# Nanobody design against a DUF1330 domain-containing protein

This site on a DUF1330 domain-containing protein from Roseobacteraceae mixes two kinds of chemistry. Nonpolar groups on a helix and neighbouring strands lie beside loops carrying acidic side chains, so a binder must cover greasy surface without stranding polar groups. Every structure here, and every gain, loss or tie, is computed rather than measured.

Target sequence: MSVYVIACLTPDPEQMDAYQTYMATALPLLEKVGGKLSQHFPVGDVVVGEKPTEAIMVVEYPDIAAVHALFDSDEYQQLIPVRDRAFSTYSVSIVS

Starting nanobody: EVQLVESGGGLVQAGGSLRLSCVASGIIISTAQLAWYRQPPGNERDWVATIIGDRIRYADSVKGRFTVSRDNAKNTLYLQMNSLEPEDTATYYCWDLWNNIWGQGTLVTVSS

Backbone model:
Amino acid sequence: MSVYVIACLTPDPEQMDAYQTYMATALPLLEKVGGKLSQHFPVGDVVVGEKPTEAIMVVEYPDIAAVHALFDSDEYQQLIPVRDRAFSTYSVSIVS
Amino acid sequence: EVQLVESGGGLVQAGGSLRLSCVASGIIISTAQLAWYRQPPGNERDWVATIIGDRIRYADSVKGRFTVSRDNAKNTLYLQMNSLEPEDTATYYCWDLWNNIWGQGTLVTVSS
């Protein structure tokens, strides 16, 4: 059963090299576990409340095990310092 | 499909000014996350400026001389370059970070 994952991201506009490195490395790892980028949106103007994030990615994985296979992998763990430079805020959640 | 087309490059004397344009299609400039880069002859691409929402940031080497702006009606990003020096000679590219799309570039040559 497929699961969807939402990533909420705020790229740091001064760290575009880290952003490029993270995306170039993380997207192939996502594909290796069967993940597929379903949607990605820059967040526009707020209609109600506070702006939640600057960008949203929706990724479809074949199951929950694939999600953990990516994020728990040694390859992904090695990217965390680059990720933390690239984004001032970063969260990933499984949604139904 | 997303496309970015730069224009406005050319030959200019040191101390002069030039305005580069990046015309976008397939995205909305007002919400896009975009950057300007430049590639000097024989060198790698260097970051120039980034615009994400209302946040604009510049490389130290161009801060105070270059200004990024948008024209939402024309779906165009601009780079106003003032006080140009020979070291600003490069091919200038705009880049859409979300779609990972680069324009073809526009050559700026600053003569002394």

Numbering is sequential along each chain, not by an antibody scheme. Mutations are always in the binder and are made on the reference, the best design so far, initially the starting nanobody.

Design 1. With isoleucine 52 to leucine and arginine 57 to histidine introduced in CDR2, predicted affinity falls sharply. In the reference, both residues lie against the target's Pro13 loop, where Arg57 forms a salt bridge with target Glu14. The variant cannot be placed reliably, so neither mutation can be singled out.

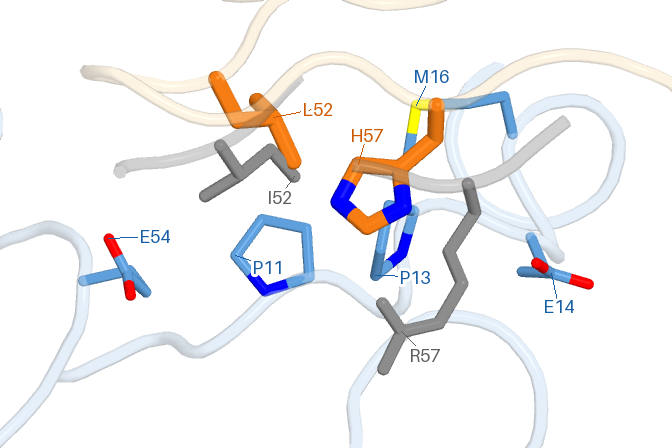
Isoleucine 52 to leucine and arginine 57 to histidine near target Pro11, Pro13, Glu14 and Glu54, with old side chains gray, new ones orange and target residues blue. These views use one predicted model apiece and draw its polar contacts as dashes; some don't hold up in repeat predictions, and the text doesn't count them.

Design 2. When threonine 31 to tyrosine (CDR1) and asparagine 99 to glutamate (CDR3) are introduced, the modelled complex is tighter. Thr31 covers only target Gly44, whereas the longer tyrosine also reaches Asp45 and hydrogen-bonds to it. Glu99 turns a glancing contact with target His40 into a hydrogen bond. Either may explain the gain, and both enter the reference.

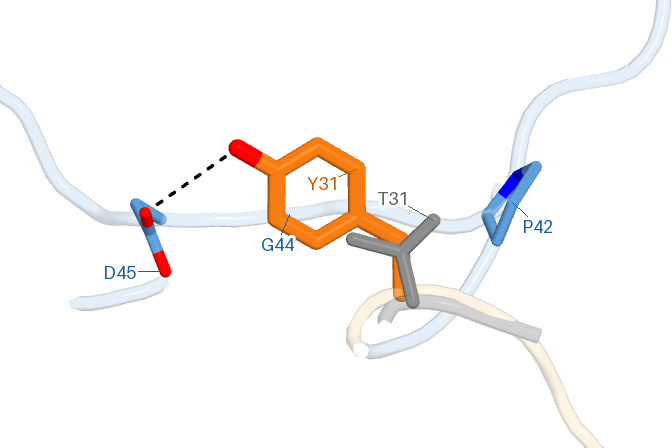
Threonine 31 to tyrosine beside target Pro42, Gly44 and Asp45.

Design 3. When it comes to threonine 50 to serine, aspartate 54 to glutamate, arginine 55 to lysine and leucine 97 to isoleucine, predicted binding gets better. Ser50 and Ile97 keep their predecessors' contacts, binder position 54 still makes no lasting contact, and Lys55 gives up a hydrogen bond to the target's Pro11 backbone. Framework Tyr37 gains target Met16 and Asp17, which may compensate. All four mutations carry forward.

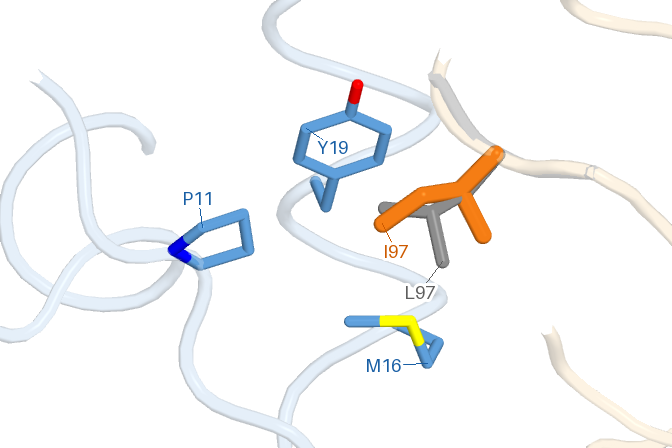
Leucine 97 to isoleucine beside target Pro11, Met16 and Tyr19.

Design 4. For the glutamine 33 to leucine variant, the interface is predicted to bind better. This CDR1 position trades a hydrogen bond to the target's Glu54 backbone for contact with Pro11, while keeping Pro42. A nonpolar side chain probably suits the space between two proline rings better than an amide. Leu33 joins the reference, although binder Tyr37 loses its recent gains.

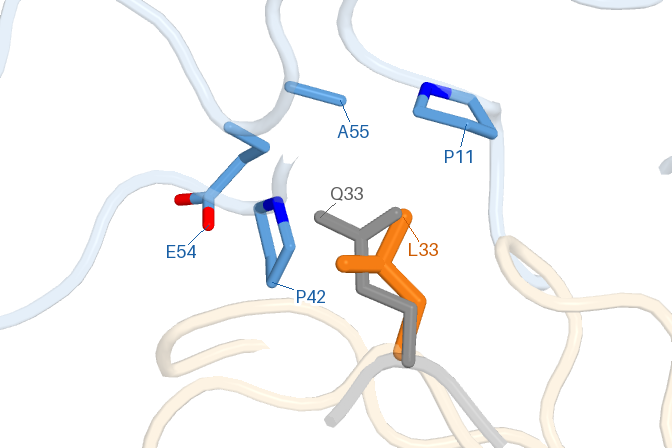
Glutamine 33 to leucine among target Pro11, Pro42, Glu54 and Ala55.

Design 5. With glycine 53 to serine and isoleucine 97 to phenylalanine, computed affinity drops steeply. Ser53, like glycine, only grazes the target, while Phe97 adds target Pro11 to Met16 and Tyr19. Elsewhere, binder Tyr31 loses its hydrogen bond, and Leu33 and Trp95 each lose a contact, suggesting that added bulk unsettles the fit.

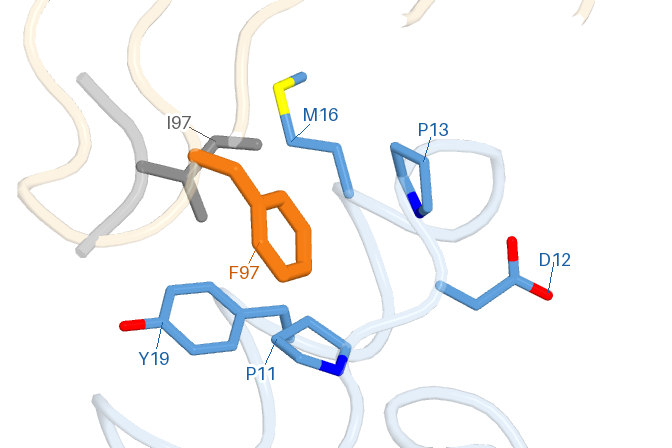
Isoleucine 97 to phenylalanine near target Pro11, Met16 and Tyr19.

Design 6. When tyrosine 31 to glutamate, serine 50 to glycine, isoleucine 97 to lysine and glutamate 99 to aspartate are introduced, the complex is predicted to be far weaker. No trustworthy binding geometry emerges. An acid near target Asp45 and a charge against target Met16 and Tyr19 are both plausible liabilities.

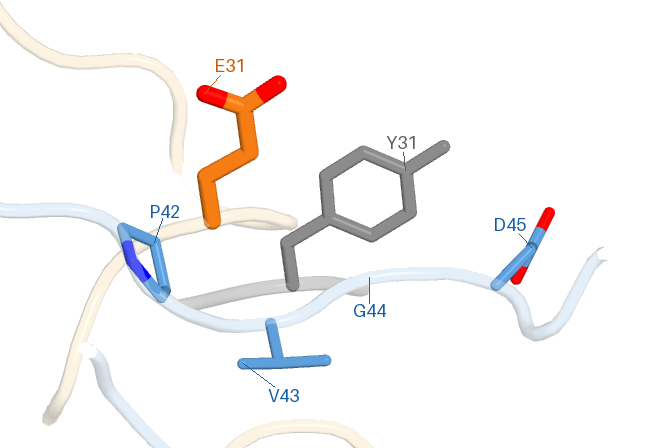
Tyrosine 31 to glutamate by the target stretch from Pro42 to Asp45.

Design 7. As for tryptophan 98 to tyrosine, modelled binding gets much worse. This CDR3 residue rests on the target's strands at His40, Phe41, Pro42, Ala55 and Met57. Tyrosine keeps these and hydrogen-bonds to the target's Ile56 backbone, but loses Leu9 and Tyr19. The new bond may not repay burying a hydroxyl in a largely nonpolar patch.

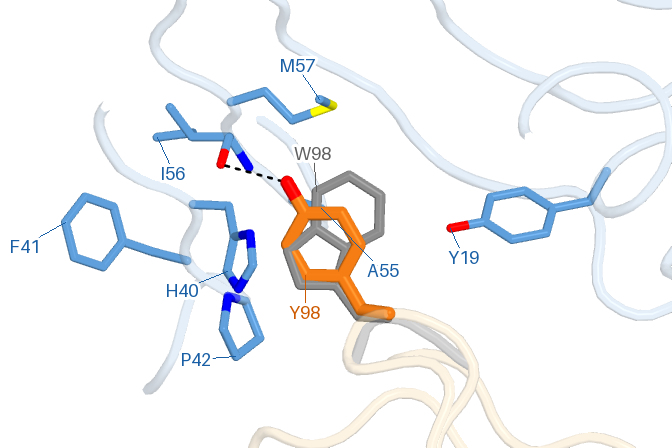
Tryptophan 98 to tyrosine against target His40, Phe41, Pro42, Ile56 and Met57.

Design 8. For the leucine 33 to isoleucine variant, the modelled interface binds far worse. Isoleucine keeps target Pro42 but misses Pro11, and binder Tyr31 loses its hydrogen bond to target Asp45. The two side chains are isomers, so branching next to the backbone is the likely problem.

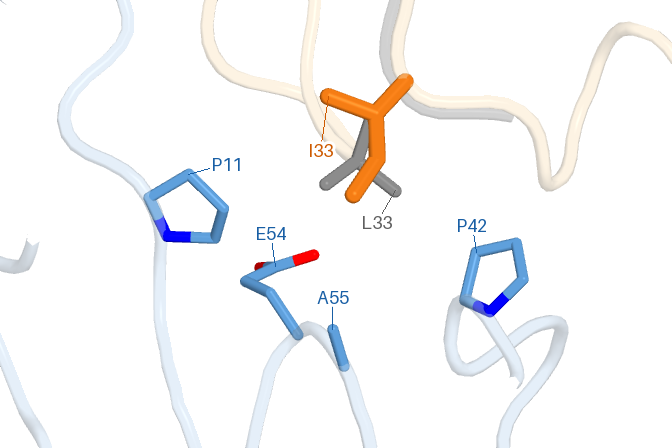
Leucine 33 to isoleucine near target Pro11 and Pro42.

Design 9. With serine 50 to phenylalanine and arginine 57 to lysine, expected affinity falls a long way. Lys57 preserves the salt bridge to target Glu14. Phe50 meets target Met16 but cannot make serine's hydrogen bond to the Pro13 backbone, and binder Trp47, Ile52 and Trp95 each shed a contact. Crowding by the ring is plausible, though not isolated.

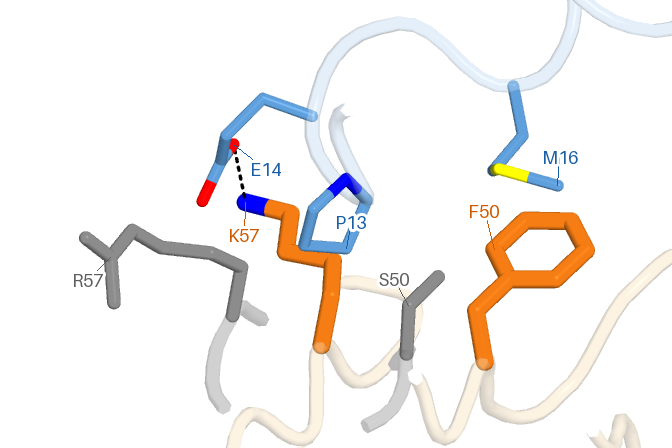
Serine 50 to phenylalanine and arginine 57 to lysine beside target Pro13, Glu14 and Met16.

Design 10. When tyrosine 31 to tryptophan, serine 50 to glycine, lysine 55 to isoleucine and arginine 57 to glycine are introduced, the computed complex is much weaker. Trp31 leaves target Asp45, and the glycines forfeit the bonds to target Pro13 and Glu14. Ile55 settles against target Pro13 and Glu54, apparently too little to replace three polar links.

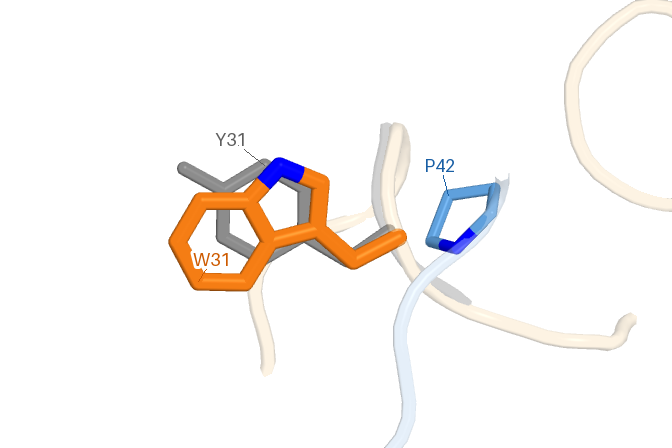
Tyrosine 31 to tryptophan near target Pro42, with the old binder laid onto the new pose.

Design 11. Turning to arginine 57 to histidine alone, predicted binding gets far worse. Histidine still touches target Pro13 and Glu14, but the salt bridge disappears, probably because it is shorter and mostly uncharged. This mutation could by itself account for the decline in design 1.

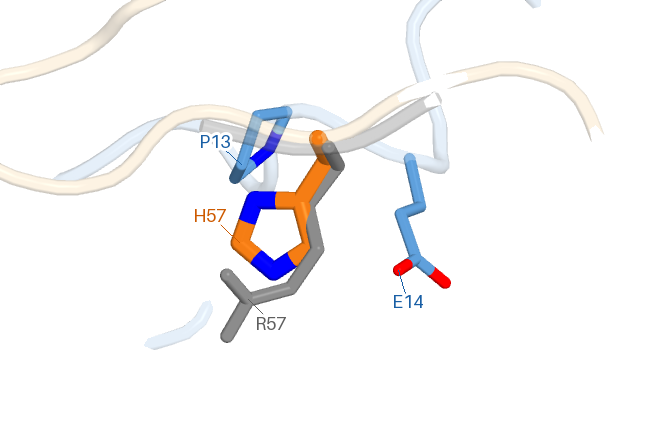
Arginine 57 to histidine beside target Pro13 and Glu14.

Design 12. For the variant with tyrosine 31 to threonine, serine 50 to threonine, arginine 57 to lysine and glutamate 99 to aspartate, the interface is expected to bind worse. Thr50 and Asp99 keep their hydrogen bonds. Thr31 retreats to target Gly44 alone, and this time Lys57 makes no salt bridge, so these two are the likelier causes.

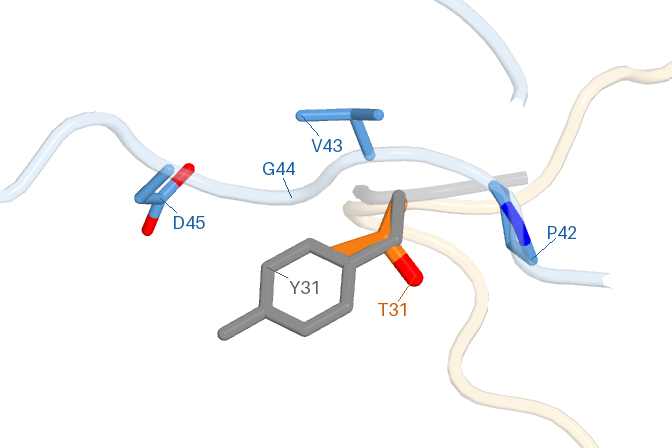
Tyrosine 31 to threonine beside target Pro42, Gly44 and Asp45.

Design 13. With arginine 57 to aspartate, modelled affinity falls sharply. Aspartate holds no lasting contact with the target, and binder Ser50 loses its hydrogen bond as the pose shifts. A short acid can neither pair with target Glu14 nor, presumably, sit comfortably near it.

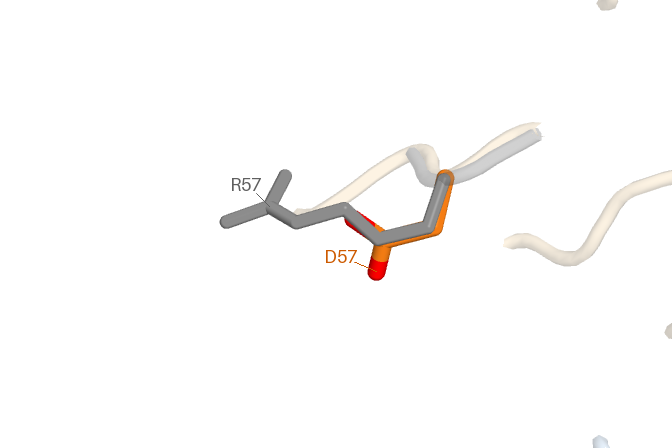
Arginine 57 to aspartate, with the old binder laid onto the new pose and no target residue close enough to draw.

Design 14. When tyrosine 31 to histidine and tryptophan 98 to phenylalanine are introduced, the predicted complex is about as tight as before. His31 retains only target Gly44, while Phe98 covers much the same patch as tryptophan, without tyrosine's hydroxyl. A gain at 98 could be masking a loss at 31. Neither mutation is kept.

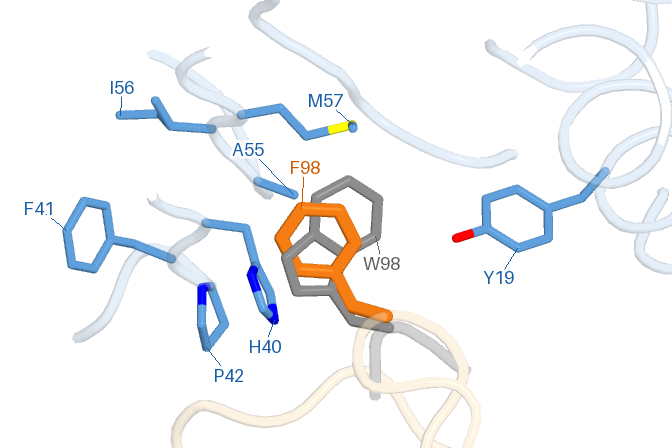
Tryptophan 98 to phenylalanine against target His40, Phe41, Pro42, Ala55 and Met57.

Design 15. In the case of glycine 53 to tyrosine, computed binding gets much worse. Gly53 in CDR2 only brushes target Lys51 and Glu54, and the variant finds no dependable placement. Together with design 5, this suggests little room for a side chain, or a loop shape that needs glycine.

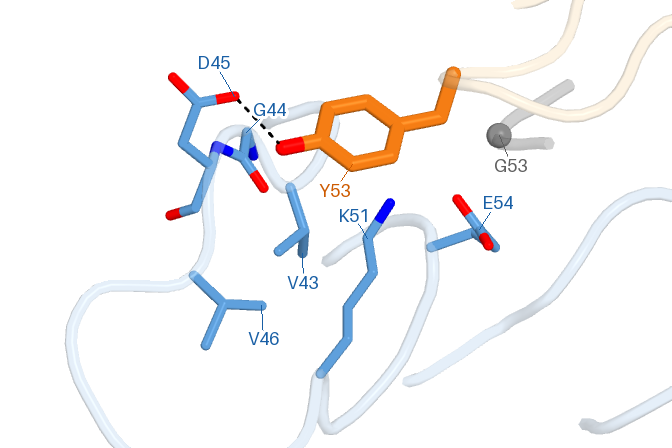
Glycine 53 to tyrosine near target Asp45, Lys51 and Glu54.

Design 16. For the variant with tyrosine 31 to phenylalanine, leucine 33 to valine, lysine 55 to tyrosine and arginine 57 to leucine, the interface is predicted to bind far worse. Its position on the target is uncertain. The mutations remove the groups that bond to target Asp45 and Glu14 and shorten binder residue 33, and any of these could contribute.

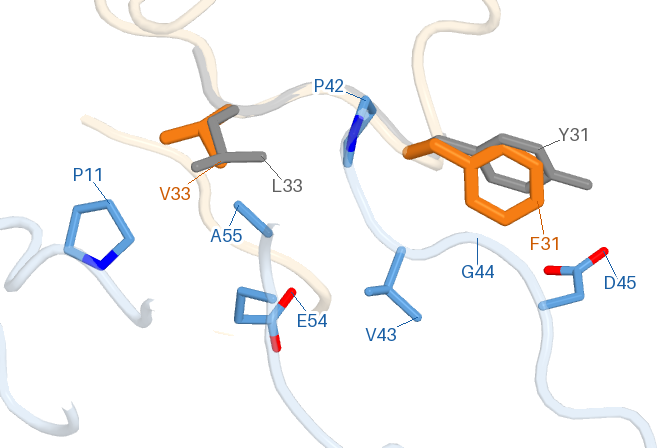
Tyrosine 31 to phenylalanine and leucine 33 to valine near target Pro11, Pro42 and Asp45, with the variant laid onto the earlier design's pose.

Design 17. With tryptophan 98 to leucine, predicted affinity rises. Leucine keeps target His40, Phe41, Pro42 and Ala55 while giving up Leu9, Tyr19 and Met57, so the contacts alone do not explain the gain. Given the tyrosine and phenylalanine variants, this patch may value an easy nonpolar fit over area covered. Leu98 enters the reference.

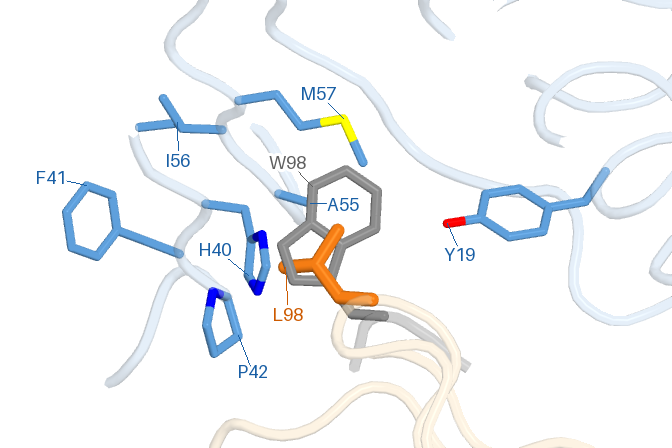
Tryptophan 98 to leucine against target His40, Phe41, Pro42 and Ala55.

Design 17 is the best overall, with a confidently modelled interface and predicted binding far better than at the start.

Final nanobody: EVQLVESGGGLVQAGGSLRLSCVASGIIISYALLAWYRQPPGNERDWVASIIGEKIRYADSVKGRFTVSRDNAKNTLYLQMNSLEPEDTATYYCWDILENIWGQGTLVTVSS

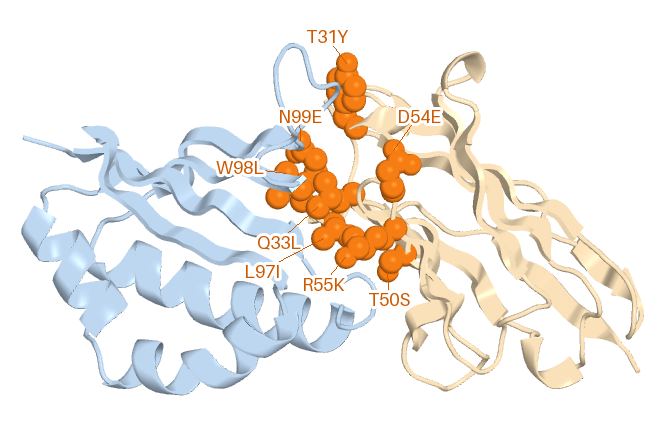
The final complex, with the target pale blue, the binder pale orange and side chains that differ from the start as orange spheres.

The predictions favor well-fitted nonpolar side chains at the centre of this site. Binder Leu33 spans target Pro11 and Pro42, Leu98 rests on the strands around Phe41, and Ile97 meets Met16 and Tyr19. Binder Tyr37, Trp47 and Trp95 also hold the Met16 to Gln20 helix, although they were never varied.

Around that centre, the models favor specific polar partners. Binder Arg57 pairing with target Glu14 has the clearest support. Tyr31 bonding to target Asp45, Glu99 to His40 and a small hydroxyl at 50 to the Pro13 backbone rest on combined mutations only.

The predictions argue for keeping binder Gly53 and against isoleucine at 33, tyrosine at 98 and histidine or an acid at 57. Less certainly, they also disfavor bulky rings at 50 and 97.